# Interface edits in an antibody Fv against a RimI-like acetylase

The target was a ribosomal protein S18 acetylase RimI-like enzyme from the Terrabacteria group, possibly a single domain of it. Its site comprised hydrophobic helical surfaces and a short stretch of strand, bordered by arginines.

Target sequence: MSSATLRPATPADGAAIAALVRELAEYEREPEAATASAEDFARALEPGTGIGCVLAEVGTGDGVEVVGMALWFTTFSTWLGRQGMWLEDLYVRPAHRRGGIGRAFFAELGRVCAERGFGRLEFTVLDWNTPAHAFYRALGARPQDDWTTWRLDGERLAALPGGHPPVT

Starting Fv: VH: QVQLVQSGAEVKKPGASVKVSCKASGYIFPLDLIEWVRQAPRQGLEWMGEIDPYDGETRLNQKFKDRVTMTRDTSTSTVYMELSSLRSEDTAVYYCARINVMTISVYWGQGTLVTVSS VL: DIVMTQTPLSLSVTPGQPASISCRSSQSLVEVFGFYLLYWYLHKPGQPPQLLIYEASNRYSGVPDRFSGSGSGTDFTLKISRVEAEDVGVYYCMQMNEYPSTFGGGTKVEIK

Modelled complex:
Amino acid sequence: MSSATLRPATPADGAAIAALVRELAEYEREPEAATASAEDFARALEPGTGIGCVLAEVGTGDGVEVVGMALWFTTFSTWLGRQGMWLEDLYVRPAHRRGGIGRAFFAELGRVCAERGFGRLEFTVLDWNTPAHAFYRALGARPQDDWTTWRLDGERLAALPGGHPPVT
Amino acid sequence: QVQLVQSGAEVKKPGASVKVSCKASGYIFPLDLIEWVRQAPRQGLEWMGEIDPYDGETRLNQKFKDRVTMTRDTSTSTVYMELSSLRSEDTAVYYCARINVMTISVYWGQGTLVTVSS
Amino acid sequence: DIVMTQTPLSLSVTPGQPASISCRSSQSLVEVFGFYLLYWYLHKPGQPPQLLIYEASNRYSGVPDRFSGSGSGTDFTLKISRVEAEDVGVYYCMQMNEYPSTFGGGTKVEIK
């Protein structure tokens, strides 16, 4: 039985990431939300974007299979004066979850945070996912109930002025 | 070496309270959760609750909600479980346990016998 | 609360023979990235409980390979491939899928 290894993703991994994101969307009961293409992820992973991804791989007789990912982007806290990490996606294929890959991802994210001097690690968890809540509480994470995310998107975002100075 | 050392056995009358201590050593207190579990004679194990010593936050089994208090003292690396309004069915061995979900380590105290008799 | 039902309540085993203990939960347990789901403990007289299996199928450090765990959803099993005298005690499953954490009723294993 093959053990998993972790490695950083590169732009060449865009298709593998897109596939895992679609699987995660199914798990989270939002299959139609996963519209990003392999090319979108390839661009996201180019140097200097502030986006990173770690992949989990297991050996097969003929090569490797990518079985999980942790994808994150860089944030900044004005209260801490430090950069941070927003974990956007964490996913492990069901057949490989009992091999400790999830823990390995969190250990690696902790290492990245220490290496880069990040002051906090943040993420959202679906309200119905009570086992994830229990795990994150045990890890020491706490919900930030005093804050609510607001979103402006689509045509309403496009309708904001494009930065034109007033003529008058 | 990780150790959890509990306070000694106690004999109490119905209606009294008991406060069991659990002193931790050998790791960075208060970074790990502390669980409380009991076993009455000829009964199974029963989860009573847990405390996060970092900030004192607790999750208590609703069966005990108004009778159980869990606290900590970070200066002595000690957590406490207090059970009030004791009944004879509270006679049990009470255990504390340290859990770390990242390293997969679980350590148990030696147990504290609490006997409630009139 | 999630109720954990263990069967059998007791088990008398000839030394060297296999043993199998079942644990059924009142609702499906969900694995969270391989993190705590279902645990197996052995409780011997005069000692604290000993963790045997974590996350349904992983042996805890120092646990002999004759112990194995399996299962998913609502049905979980602990197997001992060859029971030895030191395996005598009461076995408990425990879930940490949601609060409150709950134990099964226990299975007493004896040597006959």

All structures and binding outcomes were computed, and none was measured experimentally. Binder residues are marked HC (heavy chain) or LC (light chain), and numbering is sequential along each chain. Each trial was made on the baseline, the best design up to that point.

## CDR-L3 and CDR-H1

In trial 1, LC N97D probably weakened binding. The asparagine, in CDR-L3, had rested against target P131, and the variant could not be placed reliably. A charge may have been costly beside a proline ring that could not compensate for it.

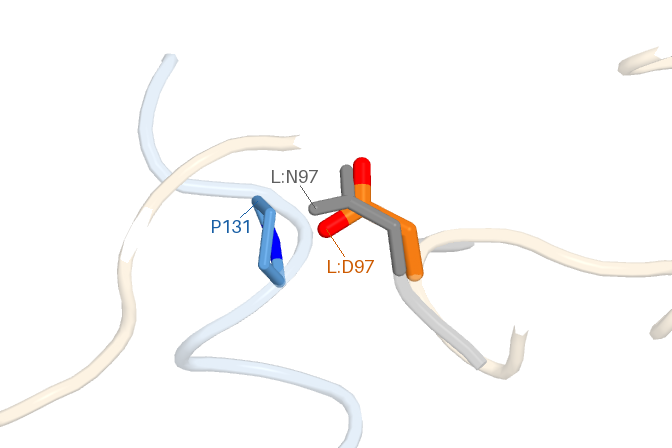
LC N97D beside target P131, with the old side chain in gray, the new one in orange and the target in blue. Dashes in these pictures mark polar contacts in a single prediction; the text counts only contacts that most of the models share.

Following HC L31I in trial 2, predicted binding was enhanced, and the edit entered the baseline. Neither leucine nor isoleucine at this CDR-H1 position touched the target consistently, so the contacts did not explain the gain.

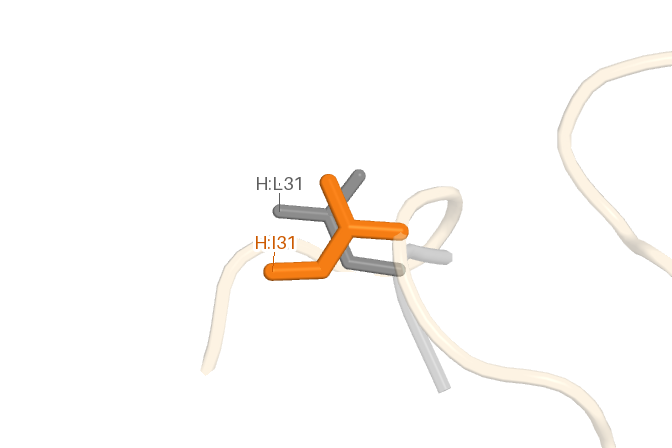
HC L31I, with no target residue near enough to be drawn.

For the binder carrying HC L33D + LC N58D (trial 3), modelled association was strongly disfavored relative to the baseline. HC L33 had packed against target A138, while LC N58 in CDR-L2 only grazed target R98. No dependable complex emerged. Trading a nonpolar contact for a carboxylate was a plausible cause, although the edits were not separated.

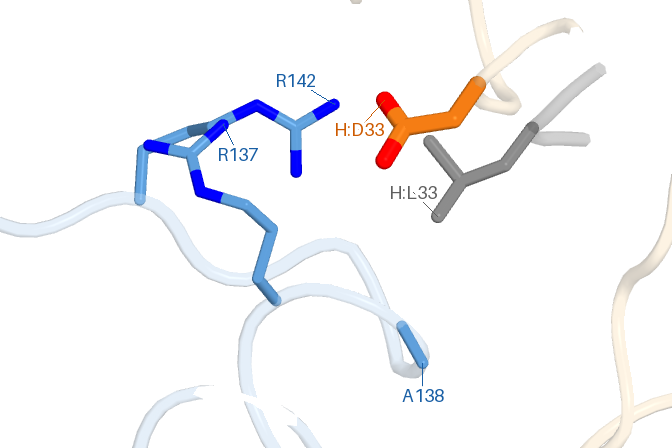
HC L33D with target R137, A138 and R142.

## CDR-L1 and its surroundings

For the LC F33I + LC N97M variant (trial 4), binding probably deteriorated. LC F33 had lain against target L90, F106 and Y136, with a main-chain hydrogen bond to target G102, and LC N97 had met target P131. The variant's placement was uncertain, and disturbing either position could have contributed.

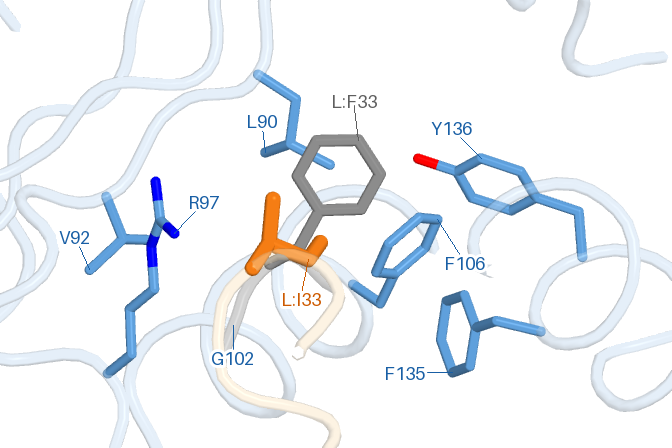
LC F33I among target L90, G102, F106, F135 and Y136.

Following LC G34D + LC F35W in trial 5, predicted binding was essentially unaltered, and the baseline was kept. Whereas glycine had only brushed target R97, aspartate hydrogen-bonded to the backbone of target R98, G100, I101 and G102. Tryptophan kept the phenylalanine's contacts with target R103 and F135 but lost those with G102 and F106. Polar gains and packing losses may have cancelled.

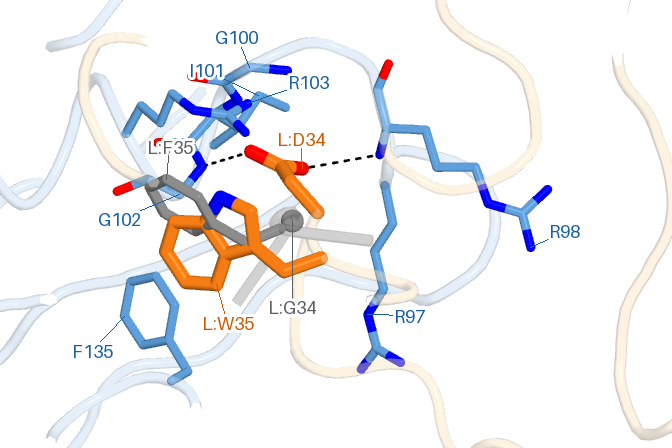
LC G34D + LC F35W with target R98, G100, I101, G102, R103 and F135.

With LC E31D (trial 6), computed association was disfavored relative to the baseline. The glutamate had formed a salt bridge with target R97, and no clear binding mode was found for the variant. The shorter aspartate may have reached that arginine poorly in this version of the loop.

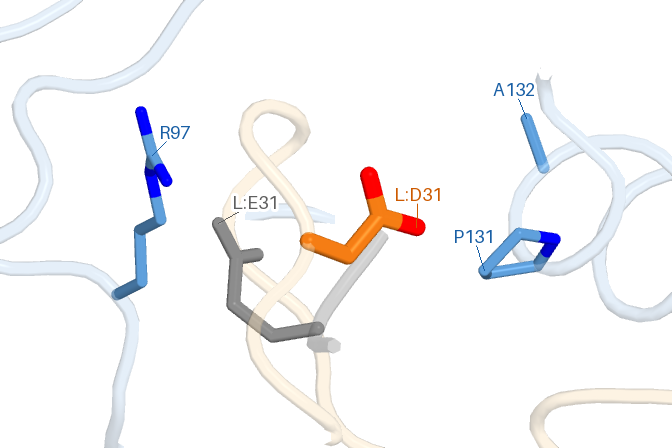
LC E31D with target R97, P131 and A132.

## The hydrophobic surfaces around target A138 and L90

For the HC R59Y + HC V101F variant (trial 7), binding probably deteriorated sharply. HC R59 in CDR-H2 had touched target R137 despite their like charges. HC V101 in CDR-H3 had contacted target A138 and L139 and made a backbone hydrogen bond to target R103. The variant could not be positioned with confidence, and any relief of repulsion was apparently outweighed.

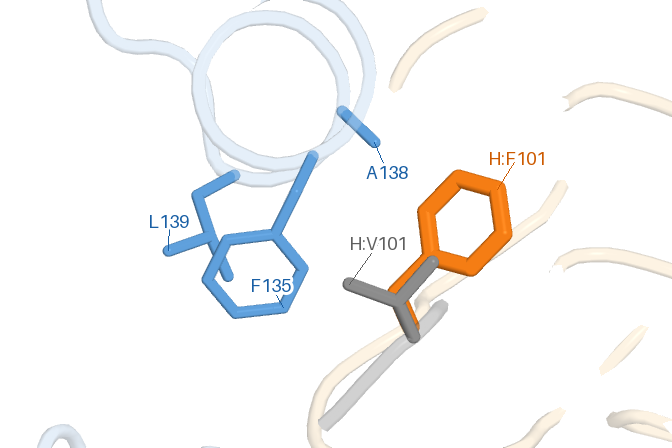
HC V101F with target F135, A138 and L139.

Following HC L33F + LC N97V in trial 8, predicted binding was greatly reduced. The original residues had met target A138 and P131, respectively, and the new arrangement was unresolved. The ring may have crowded the helix at target A138, but the valine could also have been responsible.

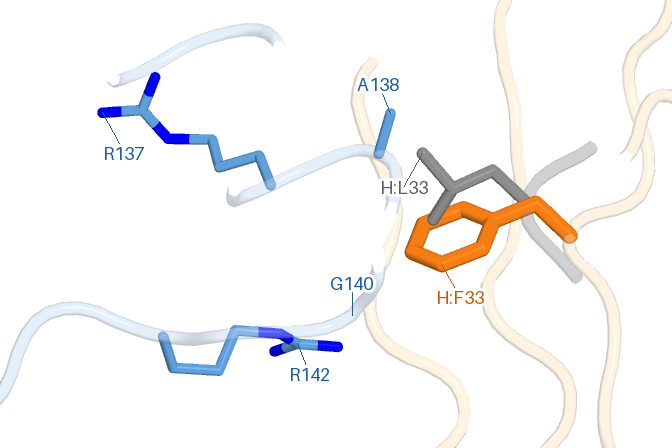
HC L33F with target R137, A138, G140 and R142.

For the binder carrying LC F33N (trial 9), modelled association was less favorable than for the baseline. The edit removed the ring that had covered target L90, F106 and Y136, and no reliable geometry was obtained. The lost packing presumably went uncompensated in this background.

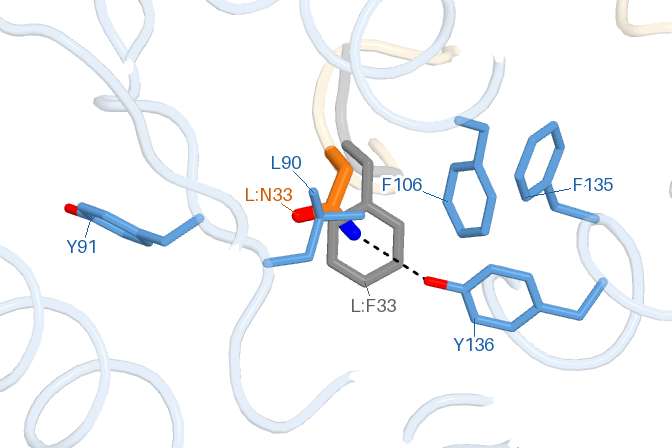
LC F33N with target L90, Y91, F106, F135 and Y136.

In trial 10, HC V101Y probably impaired binding severely. Valine had fitted against target A138 and L139, whereas the tyrosine variant had no well-defined placement. Together with trial 7, this suggested too little room for an aromatic ring.

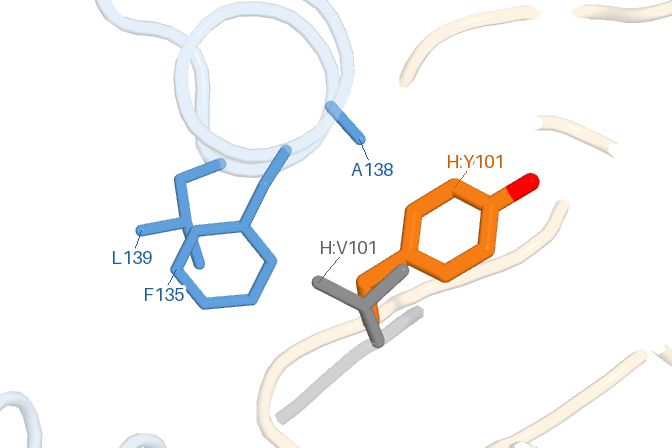
HC V101Y with target F135, A138 and L139.

## The light-chain loops near target P131

Following LC E31D + LC F33N in trial 11, predicted binding was enhanced, and both edits were carried forward. LC D31 lay against target P131, giving up the glutamate's salt bridge to target R97. LC N33 lost the ring's contacts with target F106 and Y136 but stayed against target L90 and hydrogen-bonded to its backbone. LC V30 and LC V32 left target P131, gaining contacts with target R97 and Y27, respectively. Because each edit had been unfavorable alone, the pair probably let CDR-L1 settle differently.

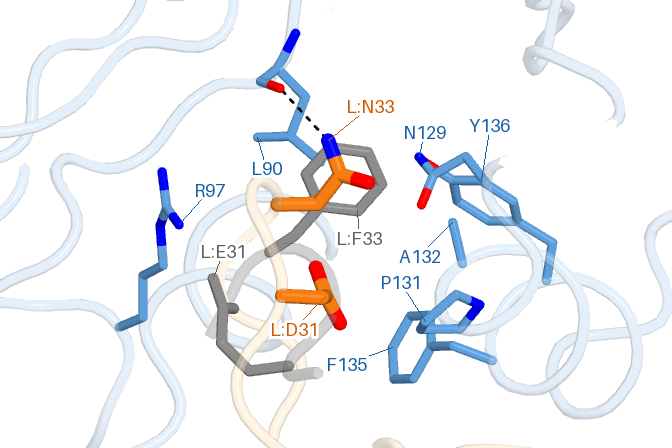
LC E31D + LC F33N with target L90, R97, N129, P131 and Y136.

For the binder carrying HC F29S + LC E98G (trial 12), computed association was favored, making it the new baseline. HC position 29, in CDR-H1, had no persistent target contact before or after. In CDR-L3, glycine gave up the glutamate's hydrogen bond to target T130 and its packing against T130 and P131. Elsewhere, HC I31 and HC V101 gained contact with target L139, and HC E57 with target R142. The heavy chain may have seated more closely, though neither edit could be credited alone.

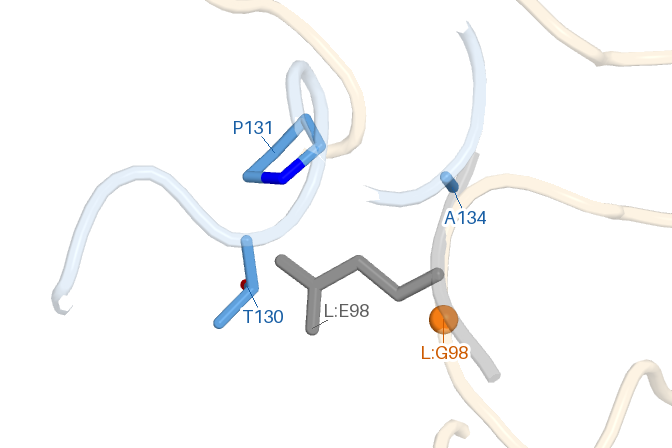
LC E98G with target T130, P131 and A134.

For the LC D31E + LC F35M variant (trial 13), binding probably deteriorated markedly. LC F35 had by then nestled among target L90, G102, F106, A132, F135 and Y136, whereas methionine reached only target G102, R103 and F135. The restored glutamate contacted target R97 instead of P131, and the binder shifted. Both the loss of aromatic packing and the breakup of the LC D31/N33 pair could have mattered.

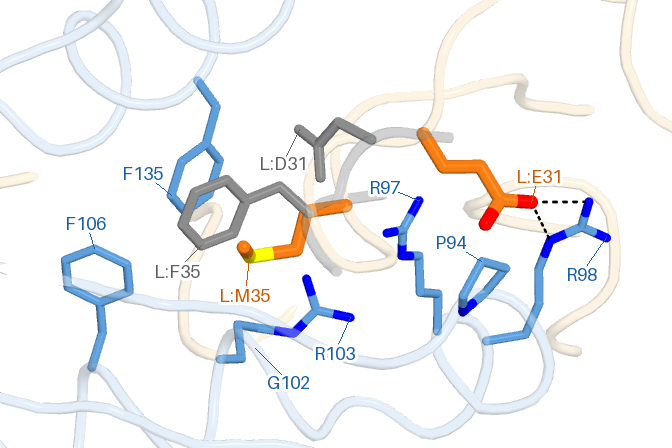
LC D31E + LC F35M with target R97, G102, R103, F106 and F135.

## CDR-H2 and the charged positions

Following HC D52E in trial 14, predicted binding was reduced. Both acids formed a salt bridge with target R142, but with glutamate LC L37 lost its contact with target A134, and the close like-charge approach of HC R59 to target R137 also disappeared. The longer side chain may have nudged the Fv away from this helix.

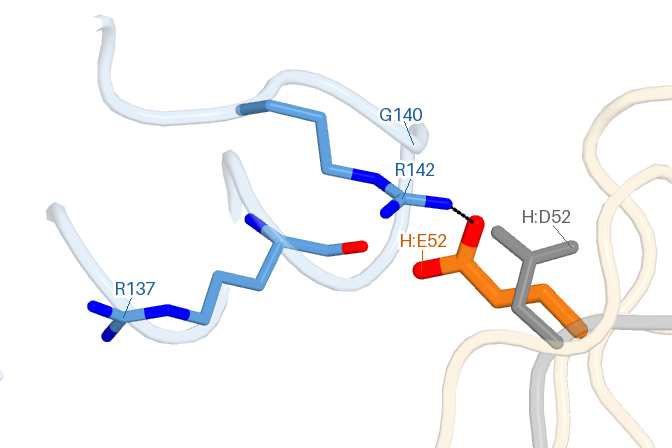
HC D52E with target R137, G140 and R142.

With HC R59Y + LC D31L (trial 15), modelled association was heavily disfavored relative to the baseline. Tyrosine kept the contact with target R137 without the charge repulsion, and leucine still touched target P131. However, LC N33 exchanged its hydrogen bonds to target N129 and the L90 backbone for one to target Y136. This suggested that LC D31 had helped to position the asparagine, although a cost from the tyrosine could not be excluded.

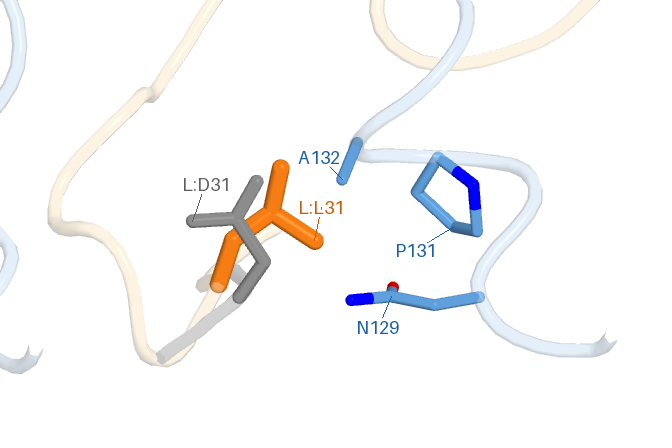
LC D31L with target N129, P131 and A132.

## The interface as a whole

The best design came from trial 12 and carried HC F29S + HC L31I + LC E31D + LC F33N + LC E98G. It was predicted to bind far better than the starting Fv, and its interface was modelled with moderate confidence.

Final Fv: VH: QVQLVQSGAEVKKPGASVKVSCKASGYISPIDLIEWVRQAPRQGLEWMGEIDPYDGETRLNQKFKDRVTMTRDTSTSTVYMELSSLRSEDTAVYYCARINVMTISVYWGQGTLVTVSS VL: DIVMTQTPLSLSVTPGQPASISCRSSQSLVDVNGFYLLYWYLHKPGQPPQLLIYEASNRYSGVPDRFSGSGSGTDFTLKISRVEAEDVGVYYCMQMNGYPSTFGGGTKVEIK

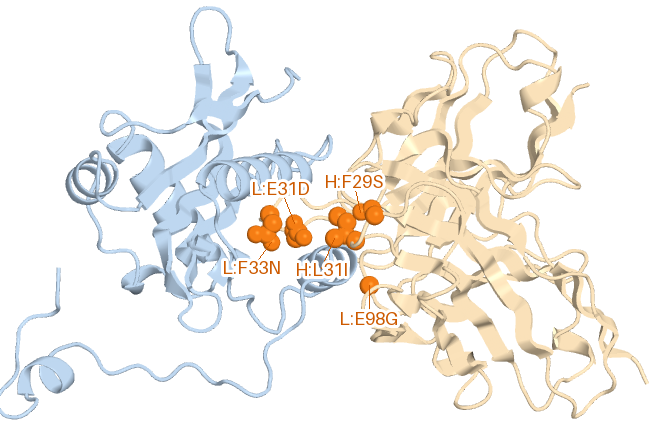
The final complex, with the target in pale blue, the binder in pale orange and side chains that differ from the start as orange spheres.

On the heavy chain, the predictions favored aliphatic side chains (HC I31, L33 and V101) against target A138 and L139, with HC M102 reaching target F106 and A107. Acids met the bordering arginines: HC D52 and D55 paired with target R142, and LC E55 with target R103. In CDR-L1, the favored arrangement placed LC F35 among the target's aromatic residues, alongside the short polar pair LC D31 and N33, which helped only together. Small residues at HC 29 and LC 98 were favored jointly.

The predictions argued against an aromatic ring at HC 101, a longer acid at HC 52, aspartate at LC 97 and splitting the CDR-L1 pair. Aspartate or phenylalanine at HC 33, tyrosine at HC 59 and methionine at LC 35 also appeared in unfavorable variants, but were only tested alongside other edits.